# A two-helix minibinder against bacterial ribonuclease H

The target was bacterial ribonuclease H, which cleaves the RNA strand of RNA-DNA hybrids.

Target sequence: MFSGKKPKDKGQKKVIIYTDGACLGNPGPGGYGVVLRYGKHFKELSKGFRHTTNNRMEILAAIEALRALKSDKRLHVIIHSDSQLLVKSINEGWAEKWRKNNWKRNRKDKALNADLWAMLLLEMEKHDVEFVWVKGHADIPDNERCDRLSKDAAESMHLLIDEVYESENPYKSRN

Starting binder: MSSEEKERLKDIKGLKSMIADLEKEYAELAAPKSASGSSAEKKDLQRKMDKVMGLIEAGQMLLRAAEN

In silico complex, binder last:
């Protein structure tokens, strides 16, 4: 309608992403779900893990969402998450501060989930990424879809191994 | 007060605010409602509560580190 009198920029399309993580127990079987929209393009991602945490799945969802972007060009990406920890750790600069301090919170302790935070920050460097908090269970369709995807992945027959988590938190059978 | 001390106090305030918000969310999920929930609905509610508690615990760990 407004294609009027100037060849001006009509606004750049942004990649719209919703992510969610779930666990059956915490720790326990978990999974992530991603809904990705770019123009007419629509994609869903999910994977399940046999022994992990909610917070690891939240961070991993964002990592895998960014890795799914197959573009030679820098994109504008908006990632919606209901994890205040994920969103604040990025937007308040906490994760960047941990990276600059060699992933140390103090002299002896590393930041929790430093492996995933490091991967997320590296993936974010490839694009112009914004994180936006959304209230969980607030009838936001794409957030609700991610919740179902993550839960179904955690309950599936195709559970992967969260190698770093299990190296520090062994998965043991009853034997 | 140094720039580093100002950033530390800002982080502490942000963590406390986040934890308080999460505690409210946990209380809302735990609030008594109709007792007619199915086994699946009760399991899903417990899953949501466990997720929020995990966030609270992670935030408390970060807060303790920031305060020490």
């Amino acid at each position: 309608m407004f294609s009027g009198k100037k060849p001006k920029d009509k606004g750049q399309k942004k990649v719209i992403i919703y992510t969610d993580g779930a666990c059956l127990g915490n720790p326990g079987p978990g999974g992530y779900g991603v809904v990705l929209r770019y123009g007419k393009h629509f994609k869903e991602l999910s994977k399940g893990f046999r022994h992990t945490t909610n917070n690891r799945m939240e961070i991993l969802a964002a990592i895998e969402a960014l890795r799914a972007l197959k573009s030679d060009k820098r994109l504008h990406v908006i990632i919606h998450s209901d994890s205040q920890l994920l969103v604040k750790s990025i937007n308040e600069g906490w994760a960047e501060k941990w990276r600059k301090n060699n992933w140390k919170r103090n002299r002896k302790d590393k930041a929790l989930n430093a492996d995933l935070w490091a991967m997320l920050l590296l993936e974010m460097e490839k694009h112009d990424v914004e994180f936006v908090w959304v209230k969980g269970h607030a009838d936001i369709p794409d957030n609700e879809r991610c919740d179902r995807l993550s839960k179904d992945a955690a309950e599936s027959m195709h559970l992967l191994i969260d190698e770093v988590y299990e190296s520090e938190n062994p998965y043991k059978s009853r034997n | 007060m140094s720039s580093e001390e100002k950033e530390r106090l800002k982080d502490i305030k942000g963590l406390k605010s986040m934890i308080a918000d999460l505690e409210k969310e946990y209380a809302e999920l735990a609030a008594p409602k109709s007792a007619s929930g199915s086994s699946a609905e009760k399991k899903d509610l417990q899953r949501k509560m466990d997720k929020v508690m995990g966030l609270i615990e992670a935030g408390q760990m970060l807060l303790r580190a920031a305060e020490n």

The target's site comprised an acidic pocket (D20, E58, D82), a largely nonpolar patch (L85, W94, W98, L112) and a polar edge (K135, H137, D147, K151). Structures and outcomes alike came from computation, not from an assay. Each trial was built on and compared with the parent, the best design up to that point.

## The tryptophans and the acidic pocket

In trial 1, L62V was predicted to disfavor binding strongly. Binder L62, on helix 2, had rested against target W98. The variant could not be placed reliably, so its contacts were unknown. Valine is shorter and less suited to a helix, and may have failed to reach the ring.

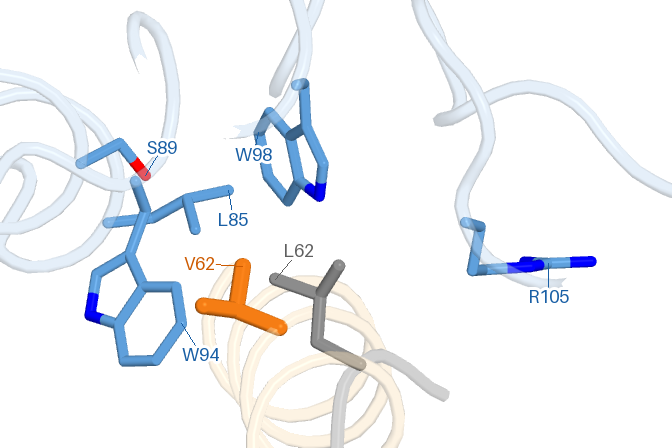
L62V near target W94, W98 and R105, with the old side chain gray, the new one orange and target residues blue. In every panel, a dashed line is a polar contact in that particular model; a bond that most other predictions lack is treated as absent in the text.

The K51S variant of trial 2 was predicted to be a far weaker binder than the parent. From helix 2, binder K51 had formed salt bridges with target D20, E58 and D82 and a hydrogen bond to the target's G21 backbone. No dependable complex emerged with serine, which has neither the reach nor the charge to pair with those acids.

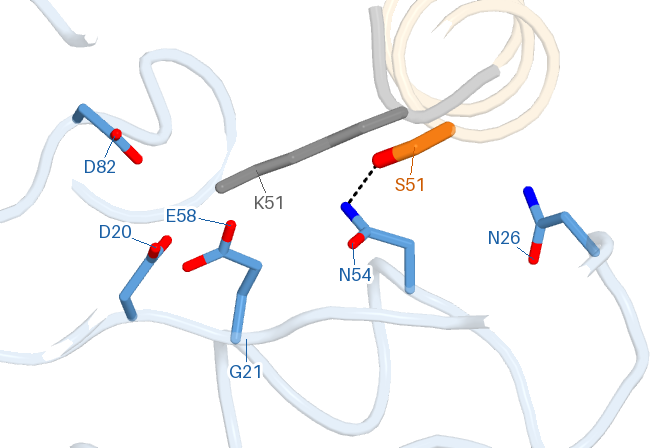
K51S with target D20, G21, E58 and D82.

## The histidine loop

In trial 3, predicted affinity for the P32E variant went up, and it became the parent. Proline had made no lasting target contact, whereas glutamate hydrogen-bonded to target H137. Binder L22 also settled against target Q84, and binder L45 against target H137. Both the new bond and the removal of a proline from helix 1 may have helped.

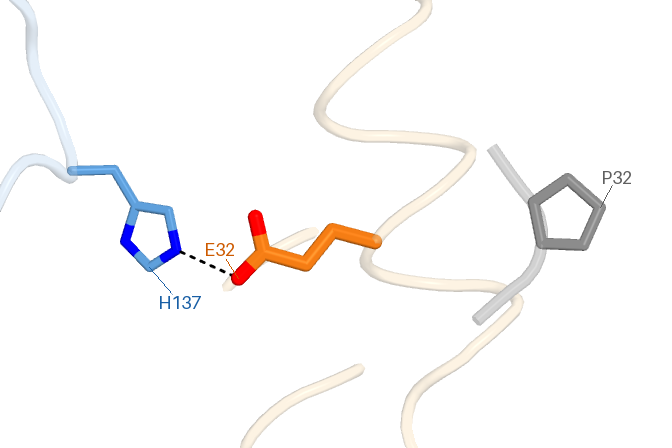
P32E beside target H137, with the old binder laid onto the new pose.

## The nonpolar patch and the polar margins

Applied together in trial 4, D21Y and M61D heavily disfavored predicted binding. Binder D21 had only grazed target Q84, while binder M61 had lain against target L112. The variant had no trustworthy placement. Putting a charge against leucine was a plausible cost, but neither change was tested alone.

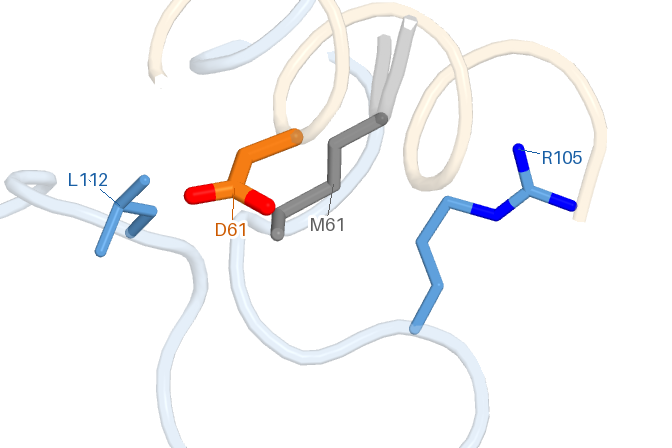
M61D with target R105 and L112.

Trial 5 combined L15V and R47Q, giving what was expected to be a much weaker binder. Binder L15 had touched target W94, and binder R47 had paired with target D147 while lying along target K151. The new binding mode was uncertain, so lost reach, lost charge or both could have been responsible.

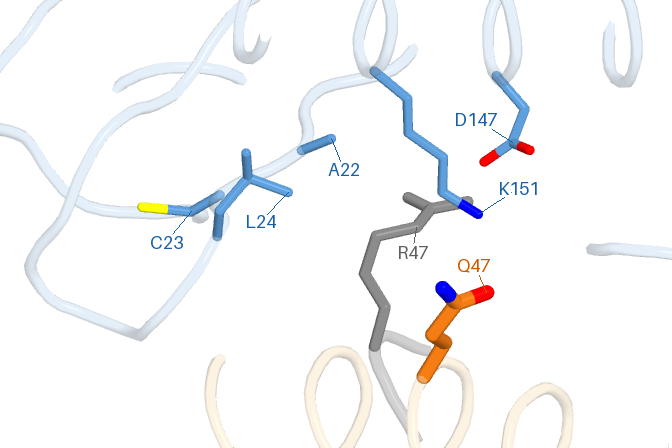
R47Q with target L24, D147 and K151.

With M18I and K51S in trial 6, predicted affinity fell steeply. Binder M18 had nestled among target Q84, L85, K88 and W94, and binder K51 had occupied the acidic pocket. No convincing complex was found. Since K51S had already been damaging alone, this pair said little about isoleucine.

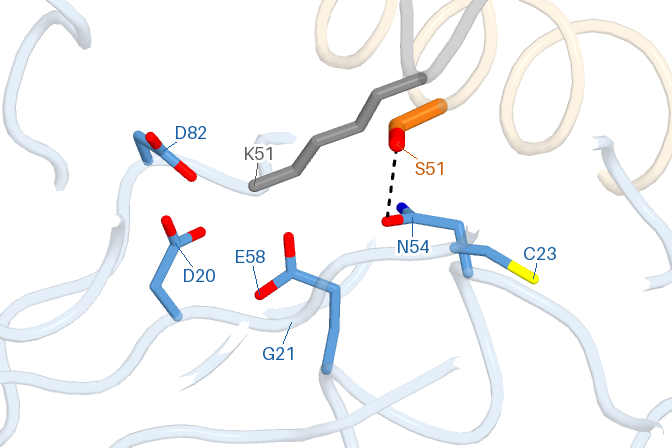
K51S with target D20, N54, E58 and D82.

Trial 7 applied M18I alone, and it strongly disfavored modelled binding. Isoleucine kept contact with target L85 and K88 but lost target Q84 and W94. Binder D21 gained a salt bridge to target K88, yet binder D11, D44 and K51 lost their respective links to target W94, K151 and G21. Methionine's long, flexible chain apparently fitted this spot better than a branched one.

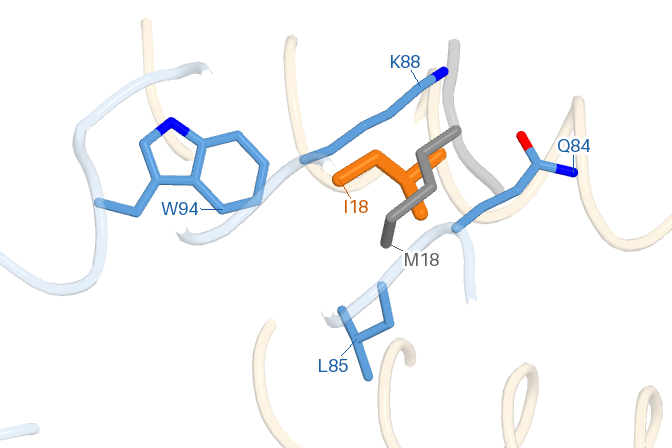
M18I among target Q84, L85, K88 and W94.

In trial 8, the L62A variant was computed to be much the weaker binder. Leucine's contact with target W98 gave way to a complex too uncertain to interpret. Together with valine, alanine suggested that this position needed a nonpolar side chain of sufficient length.

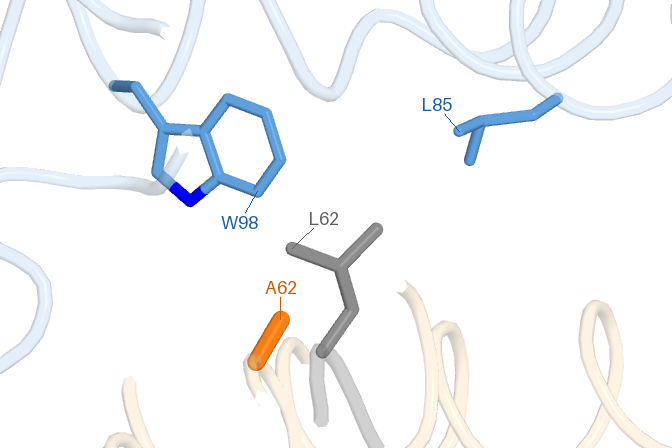
L62A with target L85 and W98.

Predicted affinity for M61F, in trial 9, stayed about the same, and the change was not kept. Phenylalanine preserved methionine's contact with target L112 and added one with target R105. The position seemed to tolerate another large nonpolar residue, though the extra contact brought no clear benefit.

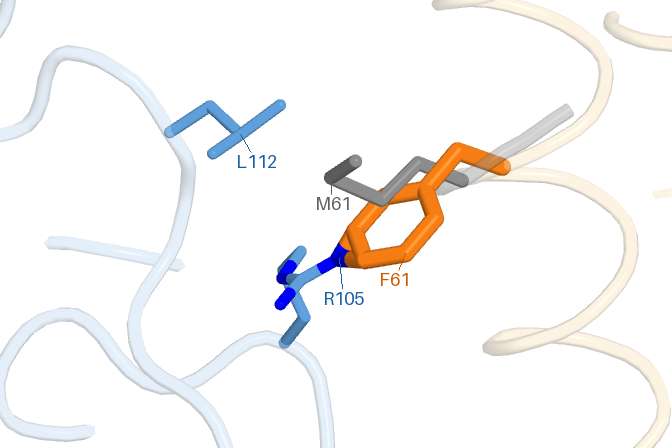
M61F with target R105 and L112.

## Around target N55, Q84 and L85

In trial 10, L15Y and A58E together were predicted to favor binding, and both entered the parent. Tyrosine lay on target W94 as leucine had, although binder D11 lost its hydrogen bond to that ring. Binder A58 had only brushed target N55, L85 and L112. Glutamate packed against them and hydrogen-bonded to target N55, its nonpolar stem and polar tip plausibly suiting this mixed surface. This trial alone could not divide the credit.

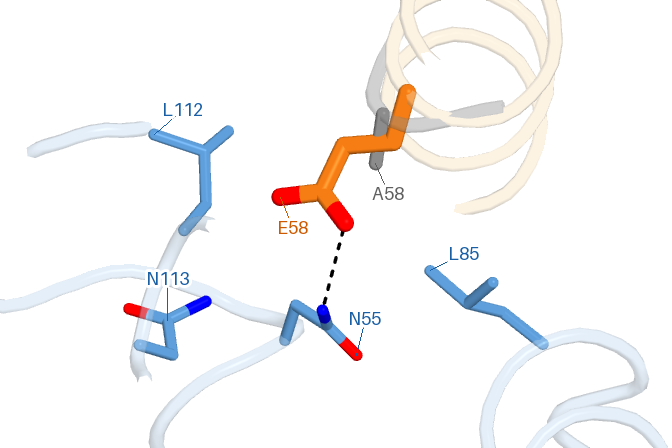
Binder A58E with target N55, L85, L112 and N113.

Trial 11 paired M18D with D21H, and the variant was predicted to bind far more weakly. Binder M18 had sat against target Q84, L85, K88 and W94, with binder D21 at the fringe. No reliable arrangement remained to inspect. A short, charged residue in methionine's place was the likelier cause, though histidine could have contributed.

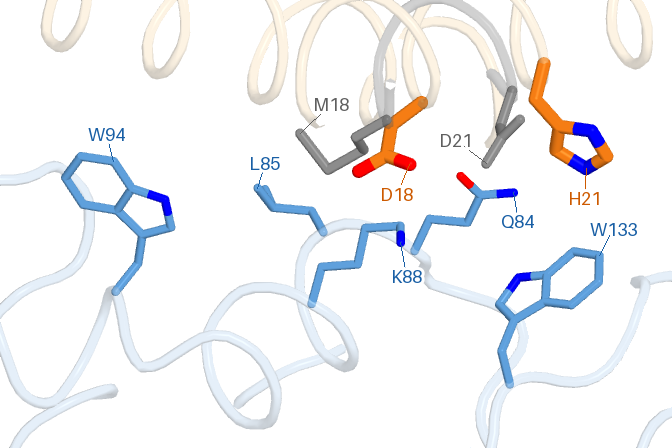
M18D and D21H with target Q84, L85, K88 and W94.

For E23N with L55R in trial 12, computed affinity was essentially unchanged, and the parent stayed. Binder position 23 had no stable target contact in either form. Arginine retained leucine's packing against target S83 and L85 and formed salt bridges with target E58 and D82. Binder K51 gave up those same bridges and gained one to target D147, so the exchange of partners may have left little net gain.

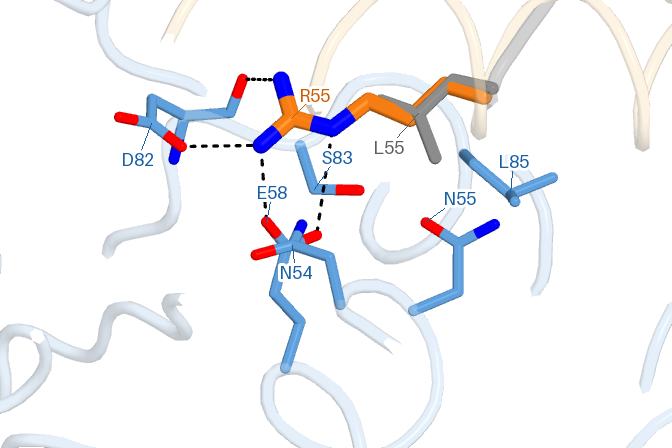
L55R with target E58, D82, S83 and L85.

In trial 13, M18V and E25F disfavored predicted binding. Valine touched the same target residues as methionine. Phenylalanine traded glutamate's hydrogen bond to target Q84 for packing along target K135, G136 and H137. Some contacts formed elsewhere, but binder L22, K48 and L55 lost their respective links to target Q84, D147 and L85. Either change might have shifted the fit, and the contacts did not settle which.

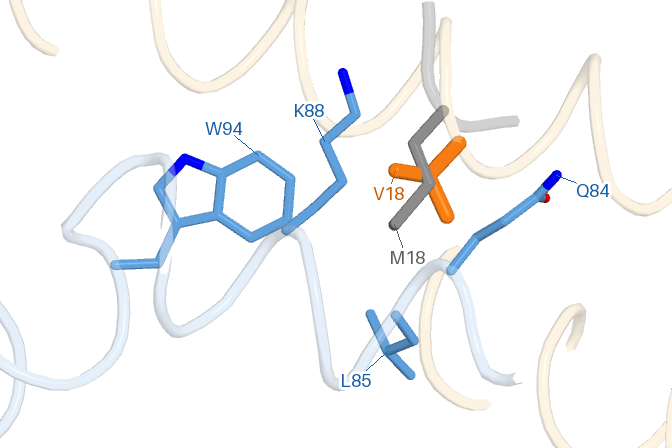
M18V among target Q84, L85, K88 and W94.

The E58H and L62E variant of trial 14 was modelled as a far weaker binder. Histidine kept the hydrogen bond to target N55 but no longer packed against it. Glutamate at binder position 62 still touched target W98 and R105 and even formed a salt bridge with the latter, while binder E25 lost its bond to target Q84. These modest differences did not readily explain the drop. A charge beside tryptophan may have been costly, but its effect was not isolated.

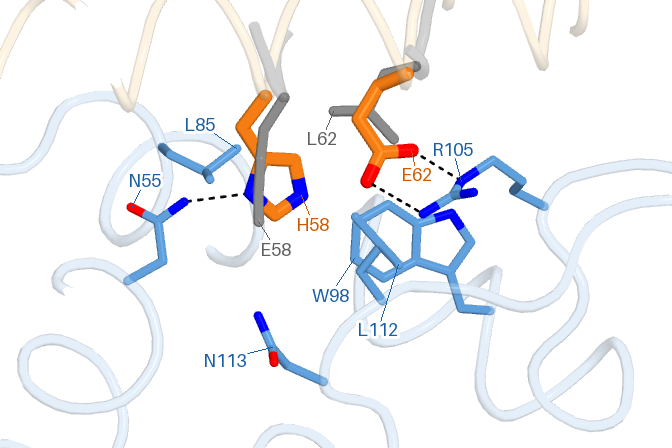
Binder E58H and L62E with target N55, L85, W98 and R105.

Trial 15 made the binder change E58A alone, and predicted affinity went down sharply. Alanine made only glancing contact with target N55 and L85, without the hydrogen bond, and binder L62 parted from target R105. Because binder Y15 was still present, this pointed to glutamate as the main source of the gain in trial 10.

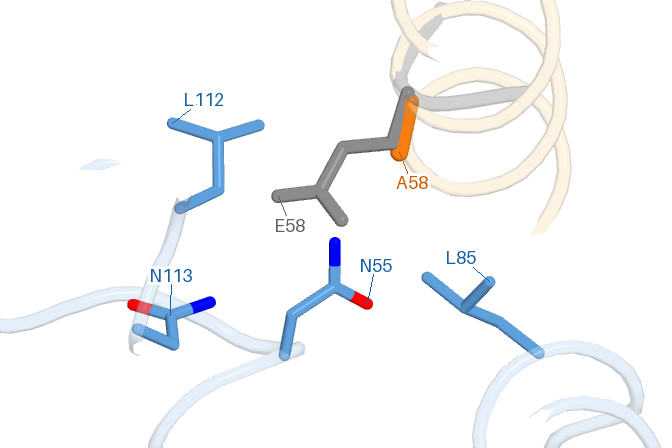
Binder E58A with target N55, L85, L112 and N113.

In trial 16, D21E with E32L was predicted to be roughly binding-neutral and was not carried forward. Where aspartate had scarcely reached, binder E21 hydrogen-bonded to target Q84 and formed a salt bridge with target K88. Binder position 32 lost its hydrogen bond to target H137, and binder L29 also lost contact with that histidine. A gain and a loss may have cancelled.

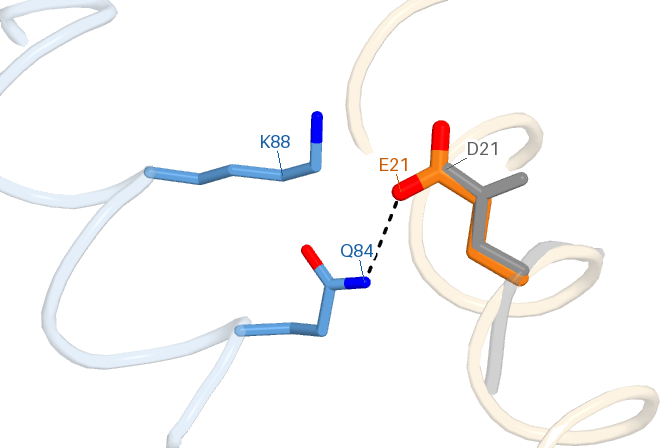
D21E with target Q84 and K88.

## The whole interface

The best design was that of trial 10, carrying L15Y, P32E and A58E. It had a confidently modelled interface and was predicted to bind far better than the start.

Final binder: MSSEEKERLKDIKGYKSMIADLEKEYAELAAEKSASGSSAEKKDLQRKMDKVMGLIEEGQMLLRAAEN

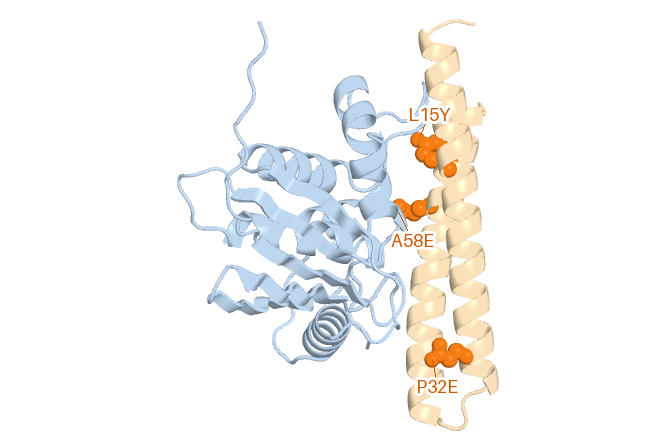
The final complex, with the target pale blue, the binder pale orange and the side chains changed by L15Y, P32E and A58E as orange spheres.

The predictions favored a binder with lysine at 51 for the acidic pocket, flexible methionine at 18 against target L85 and W94, and leucine at 62 on target W98. They also favored glutamate at binder position 58, reaching target N55, and glutamate over proline at 32, beside target H137. Phenylalanine was tolerated at binder position 61, as were tyrosine at 15 and arginine at 55 within paired changes.

They argued against shortening binder residues 51, 58 or 62, or putting isoleucine at 18. Acids at 18, 61 and 62 also looked unfavorable, though that evidence came only from pairs. Overall, the predictions favored side chains long enough to reach their partners and matched to the local chemistry, and an added salt bridge did not guarantee an improvement.